Interviewer: How does a small protein grip a surface that mixes greasy side chains, charges and exposed backbone? That is the problem this Actinomycetes DUF402 domain-containing protein poses for a 63-residue minibinder.

The target: MFAAFGFEALGVVVGDMYFIDPVPLAGQETPERGVRLELRLVDRAEPQGSIYAGIPIAFTRPVWRVDLFGSTESPPGTLDRAHHHPRFDGWEPGPRHFVAELSADPLSWLVDQLANPAAVLARAGVDSDLVTEADKTGLAEAASEIVAVVKRMLDGVRDGELAPAPAEPVAAARTGWL

The starting binder: MSDDRRPVEVRTEDGRTIITIHAPPDADEAELASLARLGDNLKAIAREFGNDDVRVEIFFPDR

This is the structural model for those sequences.
């Protein structure tokens, strides 16, 4: 499953997935499964053709990522690899950040994060000139709906509705994506 | 409740993910082209997550 929520200069994407790191960190060598949420910038770039081509609108680079993952060697509903990437360097996610509150109650932690978009954006190092008050208000107002989608996807993963793990590792985006 | 729509909504139909983009009732040709590109962008991001079974629909309000 995949979902997207659009605001003015922000967007949220959510998807269930397998993740296989081709160069895994020590102690994290197994494939993982769960739900990824990303806060992304939304760009309305310069026209790239005639006026009939329209203005490109795109979810661009992630600024914050939440991986509600568990090892595929653990029961499907287990989130023993849950973490986030609080601050991207351009397109680079940086290291995994494990947080006790996230591990203990992922959905409550996520609701609280999305309900405080100013704090999330400040931690992510997003320039305040890139976002509007409507972005922050819209995200906070949508927080419960976004987390309800995350919960439905997590329930699906627990119930075995996620597609089988890939036979080969899929390269994580170590460089810019899209 | 004619305005309960989101710019982008997602549902599952027959095991396929359907991404619905709500067009404004007065969307012009350039805005529709922009929404179509957004649909392609979201489909590409879904593929990064490993979801290749995605359909994008542009929904026009009944006005």
């Amino acid at each position: 499953m995949f979902a997207a929520f659009g605001f003015e200069a922000l967007g949220v994407v959510v998807g269930d997935m397998y993740f296989i790191d081709p160069v895994p960190l020590a102690g994290q060598e197994t494939p993982e499964r769960g739900v990824r949420l990303e806060l992304r910038l939304v760009d309305r770039a310069e026209p790239q053709g005639s006026i009939y081509a329209g203005i490109p609108i795109a979810f661009t680079r992630p600024v914050w990522r939440v991986d509600l993952f568990g090892s595929t060697e653990s029961p499907p509903g287990t989130l023993d690899r849950a973490h986030h990437h609080p601050r991207f360097d351009g397109w680079e996610p940086g290291p995994r950040h494990f947080v006790a509150e996230l591990s203990a109650d992922p959905l409550s932690w996520l609701v609280d994060q999305l309900a405080n978009p100013a704090a999330v954006l400040a931690r992510a190092g997003v320039d305040s000139d890139l976002v509007t008050e409507a972005d922050k208000t819209g995200l906070a107002e949508a927080a419960s709906e976004i987390v309800a989608v995350v919960k439905r996807m997590l329930d699906g993963v627990r119930d075995g509705e996620l597609a089988p793990a890939p036979a080969e590792p899929v390269a994580a985006a170590r460089t810019g994506w899209l | 409740m004619s305005d309960d729509r989101r710019p982008v909504e997602v549902r599952t139909e027959d095991g396929r993910t359907i991404i619905t983009i709500h067009a404004p009732p007065d969307a012009d040709e350039a805005e529709l082209a922009s929404l179509a590109r957004l649909g392609d962008n979201l489909k590409a991001i879904a593929r990064e997550f490993g979801n290749d079974d995605v359909r994008v629909e542009i929904f026009f309000p009944d006005r």

Designer: Every structure and binding outcome here is computed rather than measured.

Interviewer: With leucine in place of the binder's Ile19 and arginine in place of Asn51, should we expect improvement?

Designer: No, expect no meaningful change. On the second strand, leucine meets target Phe2 as isoleucine does. The loop arginine adds contact with target Met1 and a salt bridge to Asp16, without evident benefit. The start remains the working design.

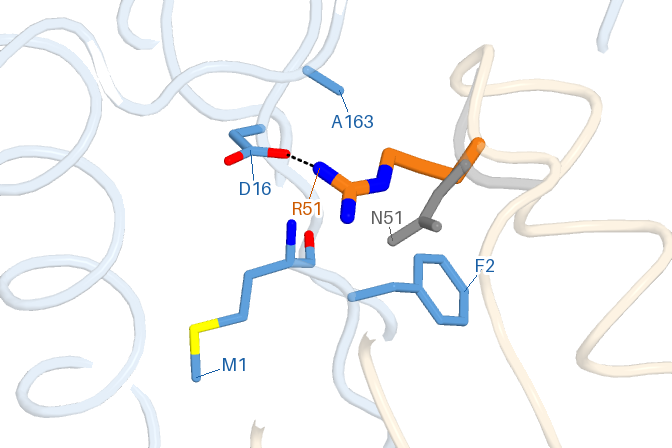
Arginine (orange) in place of Asn51 (gray), with target Met1, Phe2 and Asp16 in blue. In every panel, a dashed line is a polar contact in that particular model; only those that persist from model to model count as bonds in the text.

Interviewer: Does valine in place of Phe49 strengthen binding?

Designer: No, predicted binding weakens greatly. This ring on the first helix lies against target Phe2, Val13, Met17 and their neighbours. Valine is probably too small to cover them, though its design cannot be placed reliably.

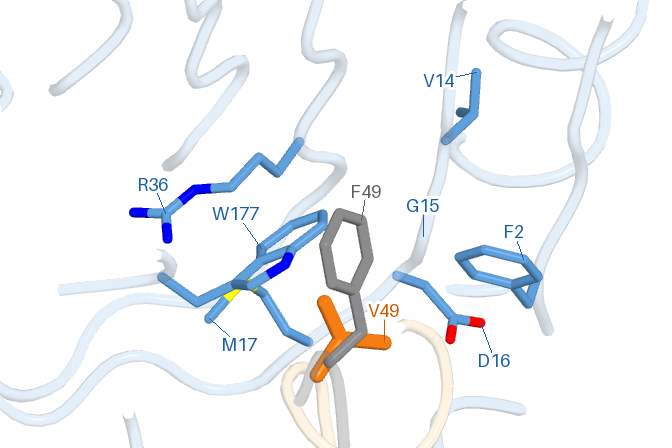
Valine in place of Phe49, with target Phe2, Met17 and Arg36.

Interviewer: Does threonine in place of Val10 favour binding or disfavour it?

Designer: It strongly favours predicted binding, and this becomes the working design. On the first strand, valine touches target Phe2 and Ala3. Threonine, similar in shape but bearing a hydroxyl, keeps Ala3 and hydrogen-bonds to the backbone of Ala4. Binder Val8 also gains a backbone bond with target Gly6, suggesting better strand pairing.

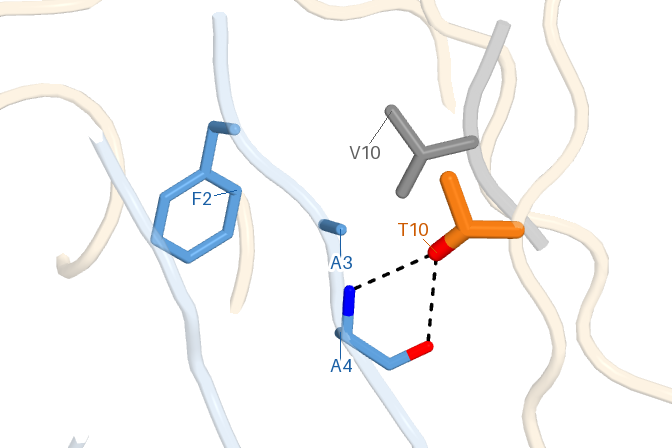
Threonine in place of Val10, with target Phe2, Ala3 and Ala4.

Interviewer: What is your verdict on isoleucine in place of Asn41?

Designer: Very unfavourable; modelled binding falls sharply. The helix asparagine hydrogen-bonds to the backbone of target Phe59, which isoleucine's side chain cannot do. That may be the cause, but no dependable bound structure emerges.

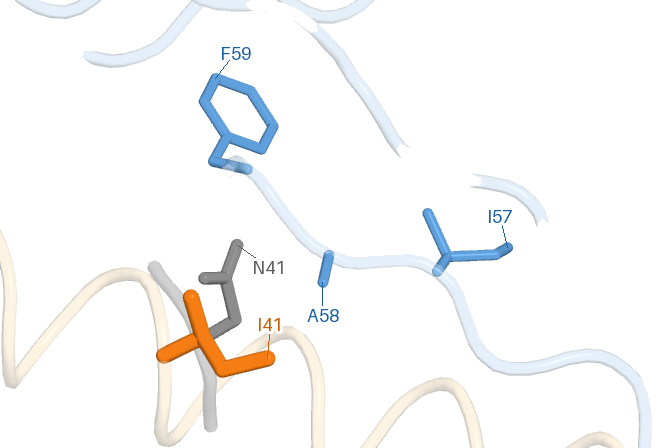
Isoleucine in place of Asn41, with target Ala58 and Phe59.

Interviewer: Should tyrosine in place of Thr12, with arginine in place of Ser34, improve the binder?

Designer: Yes, improvement is expected, and both carry forward. The first-strand threonine only grazes target Met1, whereas tyrosine rests against Met1 and Arg152 and bonds to the Phe2 backbone. On the helix, arginine trades serine's hydrogen bond to target Ile55 for broader packing along that loop. Neither mutation can be credited alone.

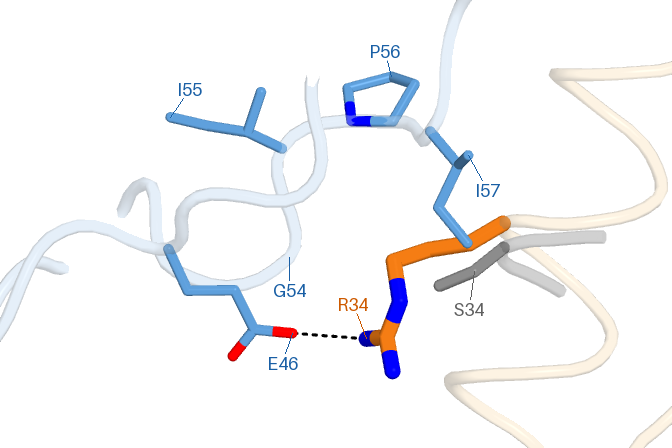
Arginine in place of Ser34, with target Gly54, Ile55 and Ile57.

Interviewer: Does histidine in place of Phe49 give stronger binding than the working design?

Designer: No, computed binding is far weaker. Histidine keeps only target Phe2 and Met17 from phenylalanine's broad footprint. Taken with valine, this suggests the position needs both size and hydrophobicity.

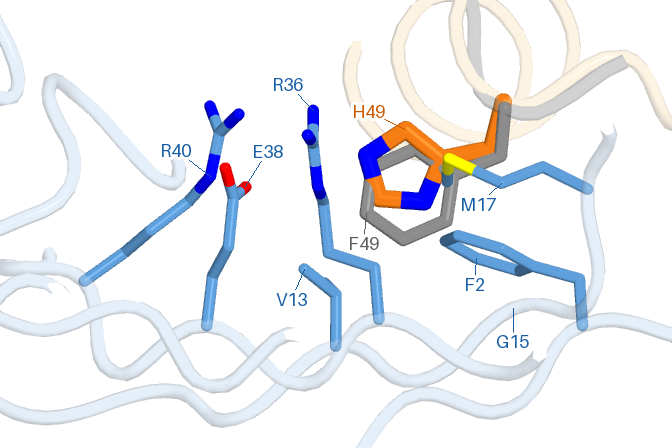
Histidine in place of Phe49, with target Phe2, Val13 and Met17.

Interviewer: Do glutamates in place of Tyr12 and Ala46 help or hurt?

Designer: They hurt predicted binding badly. Glu12 keeps target Arg152 but loses Met1 and the bond to Phe2. On the helix, Glu46 puts a charge against target Phe2, a nonpolar residue. Either could be responsible.

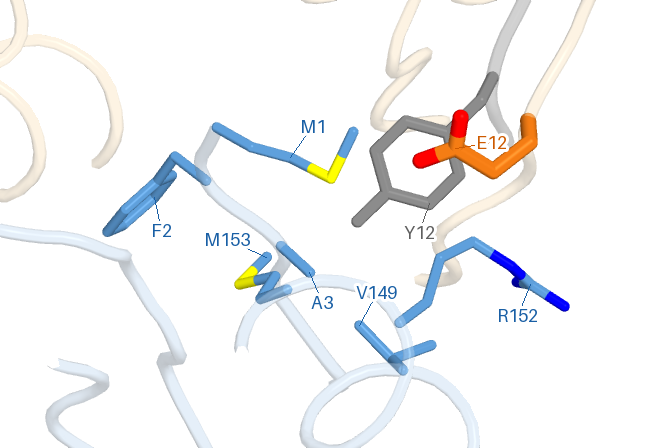
Glutamate in place of Tyr12, with target Met1, Phe2 and Arg152.

Interviewer: How do you judge isoleucine in place of Asp52?

Designer: Neutral; predicted binding is flat, so aspartate stays. Neither residue makes lasting contact with the target from this loop, which probably explains the indifference.

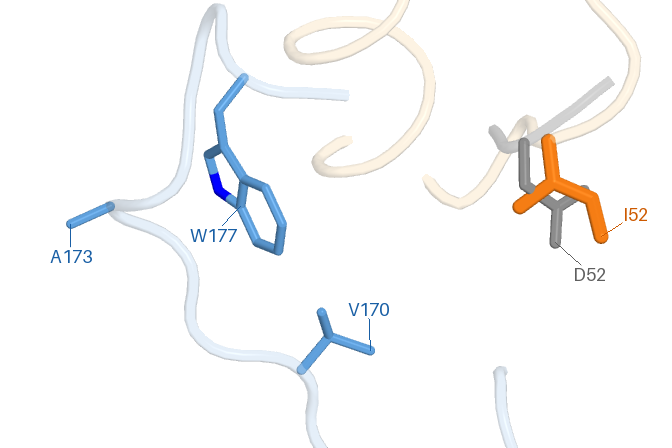
Isoleucine in place of Asp52, with target Val170, Ala173 and Trp177.

Interviewer: Should we expect improvement from leucine in place of Pro7?

Designer: Yes, a large gain is predicted, and it joins the working design. Proline touches target Gly6 and Phe7; leucine touches Gly6 and Arg44 and forms a backbone hydrogen bond with Gly6. Proline lacks an amide hydrogen and constrains the chain, so replacing it plausibly helps the first strand pair with the target.

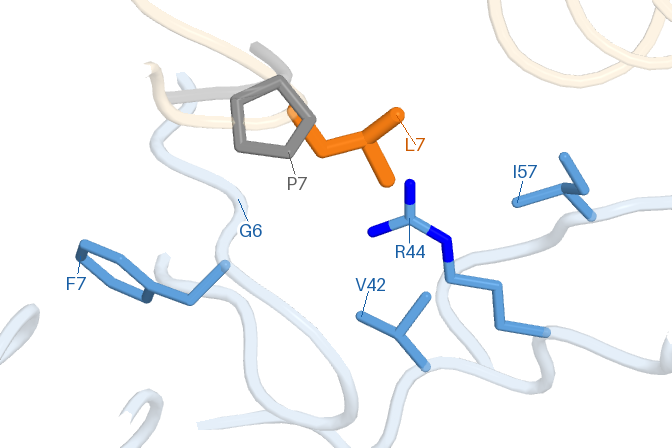
Leucine in place of Pro7, with target Gly6, Phe7 and Arg44.

Interviewer: Does methionine in place of Ala46 bring stronger binding?

Designer: No, modelled binding weakens. Both residues touch target Phe2, but binder Thr17 loses its hold on target Met1 and the Phe2 backbone. The longer side chain may crowd this corner.

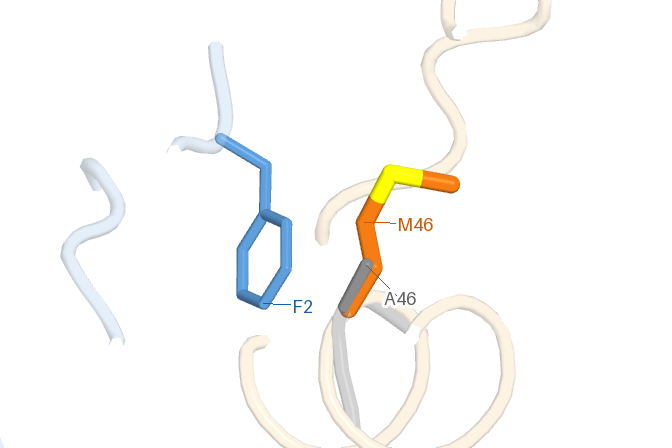
Methionine in place of Ala46, with target Phe2.

Interviewer: Does phenylalanine in place of Val8, with histidine in place of Arg37, favour binding or disfavour it?

Designer: The pair strongly disfavours predicted binding. Phenylalanine retains valine's strand contacts, and histidine on the helix settles against target Pro56, which arginine only brushes. However, binder Tyr12 loses target Arg152, and binder Thr17 loses target Met1. This design alone cannot apportion blame.

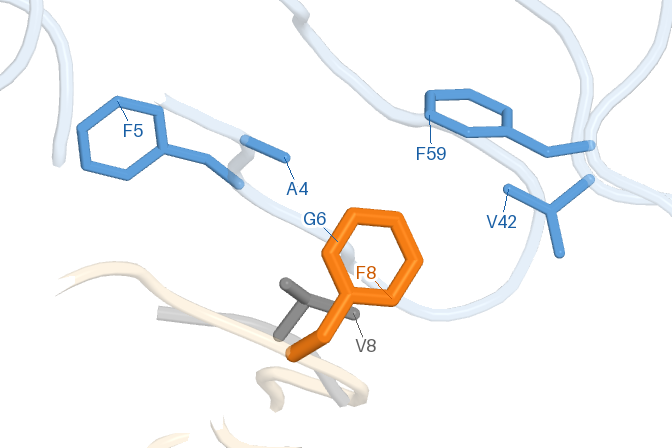
Phenylalanine in place of Val8, with target Ala4, Phe5, Gly6 and Phe59.

Interviewer: What is the verdict on phenylalanine in place of Val8 alone?

Designer: Very unfavourable; computed binding drops steeply. The binder shifts, position 8 loses target Phe59, and the same Tyr12 and Thr17 contacts disappear. The ring seems too bulky for the strand to sit as before.

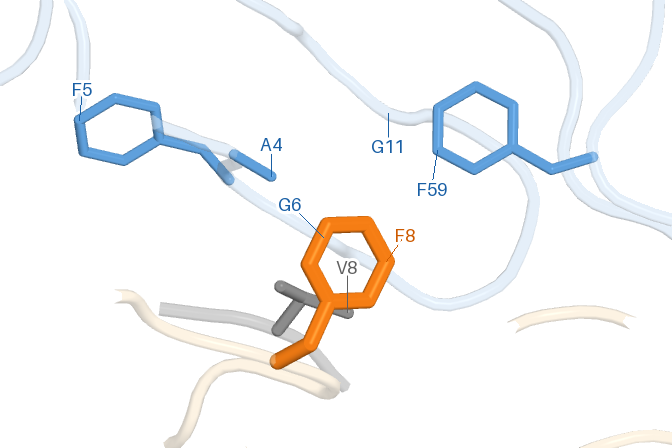
Phenylalanine in place of Val8, with target Ala4, Gly11 and Phe59.

Interviewer: Should histidine in place of Arg37 alone improve things?

Designer: No, expect no meaningful change, and arginine stays. Histidine gains packing with target Pro56 and a bond to the Ile57 backbone, yet these bring no clear advantage. That points to phenylalanine as the problem in the pair.

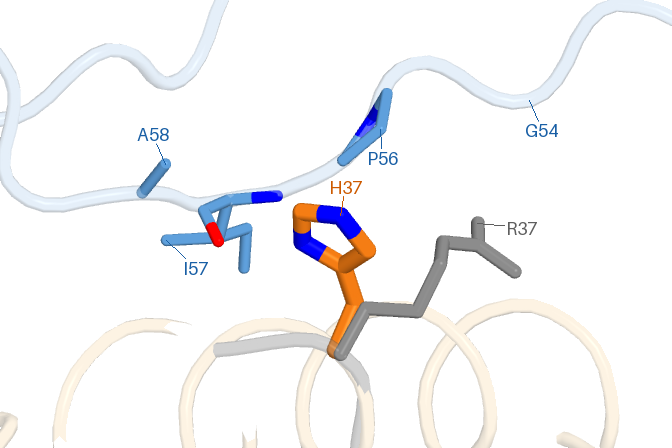
Histidine in place of Arg37, with target Pro56 and Ile57.

Interviewer: Does phenylalanine in place of Val8 strengthen binding when combined with glutamine in place of Asn41?

Designer: No, predicted binding weakens. The ring reaches target Val42, but the binder again moves. Glutamine keeps the backbone bond to target Phe59 while losing the packing against it. The contacts don't clearly explain why this decline is milder than with phenylalanine alone.

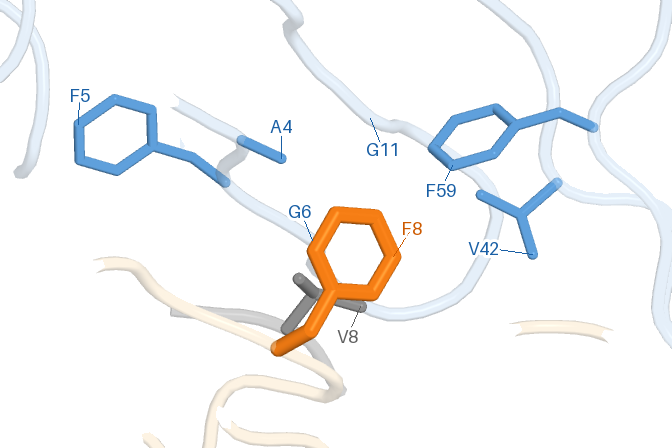
Phenylalanine in place of Val8, with target Gly6, Val42 and Phe59.

Interviewer: Does glutamine in place of Asn41 help or hurt by itself?

Designer: It hurts modelled binding. Like asparagine, it touches target Ala58 and Phe59 and makes the hydrogen bond. Elsewhere, binder Thr17 and Ile19 lose target Met1 and Ala4, respectively, so the extra length may disturb the fit.

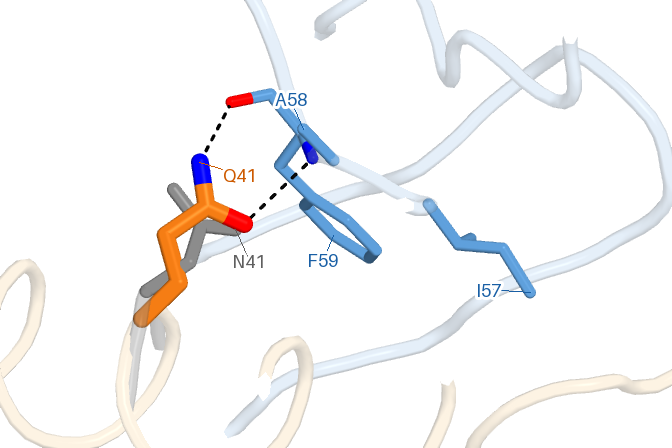
Glutamine in place of Asn41, with target Ala58 and Phe59.

Interviewer: How would you rate glutamine in place of Ile45?

Designer: Very unfavourable; predicted binding falls a long way. From the helix, isoleucine contacts target Phe2, Val13 and Arg40. Glutamine keeps only Arg40 and adds a bond to the Phe59 backbone, apparently poor compensation for the lost hydrophobic packing.

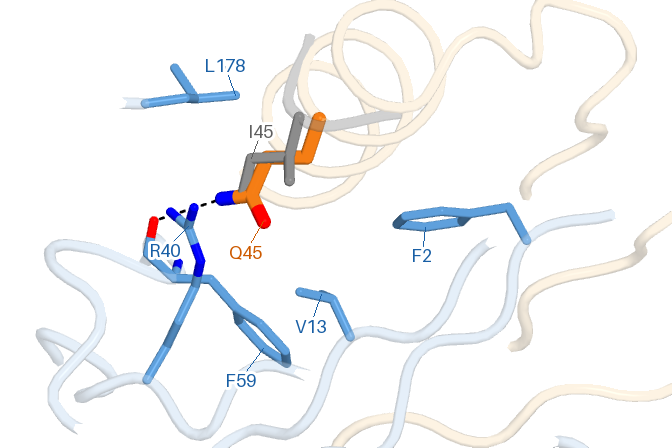
Glutamine in place of Ile45, with target Phe2, Val13, Arg40 and Phe59.

Interviewer: With leucine in place of Arg6, should we expect improvement?

Designer: No, expect a decline. This loop position still touches target Phe7 but loses its salt bridge to Glu145, so the charge probably matters.

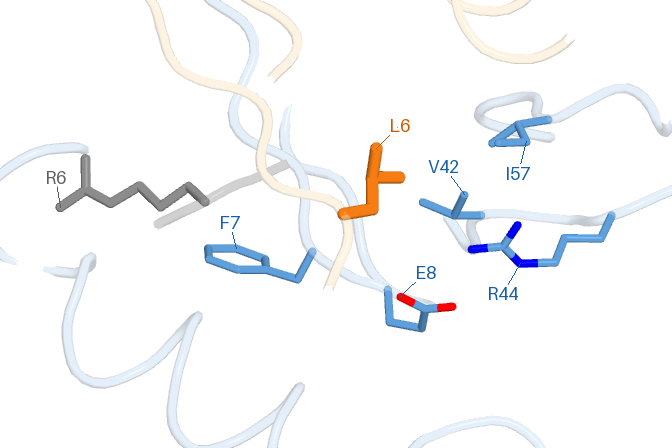
Leucine in place of Arg6, with the old binder overlaid on the new pose and target Phe7 and Arg44 shown.

Interviewer: Which design is best overall?

Designer: The one carrying Leu7, Thr10, Tyr12 and Arg34. Its interface is confidently modelled, and it is predicted to bind far better than the start.

Its sequence: MSDDRRLVETRYEDGRTIITIHAPPDADEAELARLARLGDNLKAIAREFGNDDVRVEIFFPDR

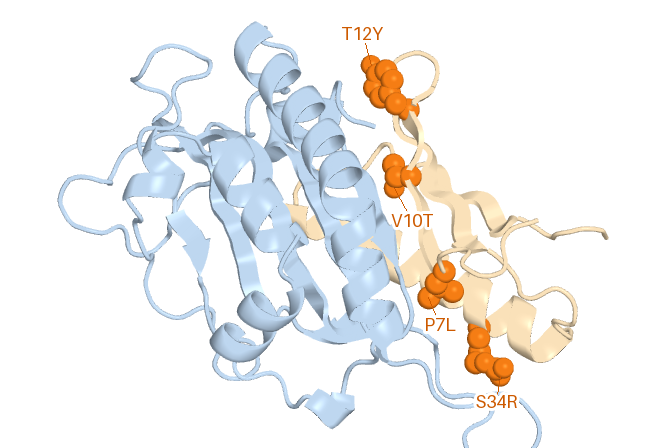
The final complex, with the target pale blue, the binder pale orange and the mutated side chains as orange spheres.

Interviewer: What does this target want from a binder?

Designer: The predictions favour a strand paired with the target's N-terminal backbone, with leucine rather than proline at binder position 7, compact valine at 8 and hydrogen-bonding threonine at 10. Just before it, Arg6 complements target Glu145. Binder Tyr12 and Arg34 are supported only as a pair.

On the helix, they favour a short amide at 41 for the target's Phe59 backbone. Around target Phe2, they favour hydrophobic isoleucine at binder position 45, small alanine at 46 and a large nonpolar ring at 49. They argue against bulk at 8 or 46, polarity at 45 or 49, a small side chain at 49, and a longer or nonpolar one at 41.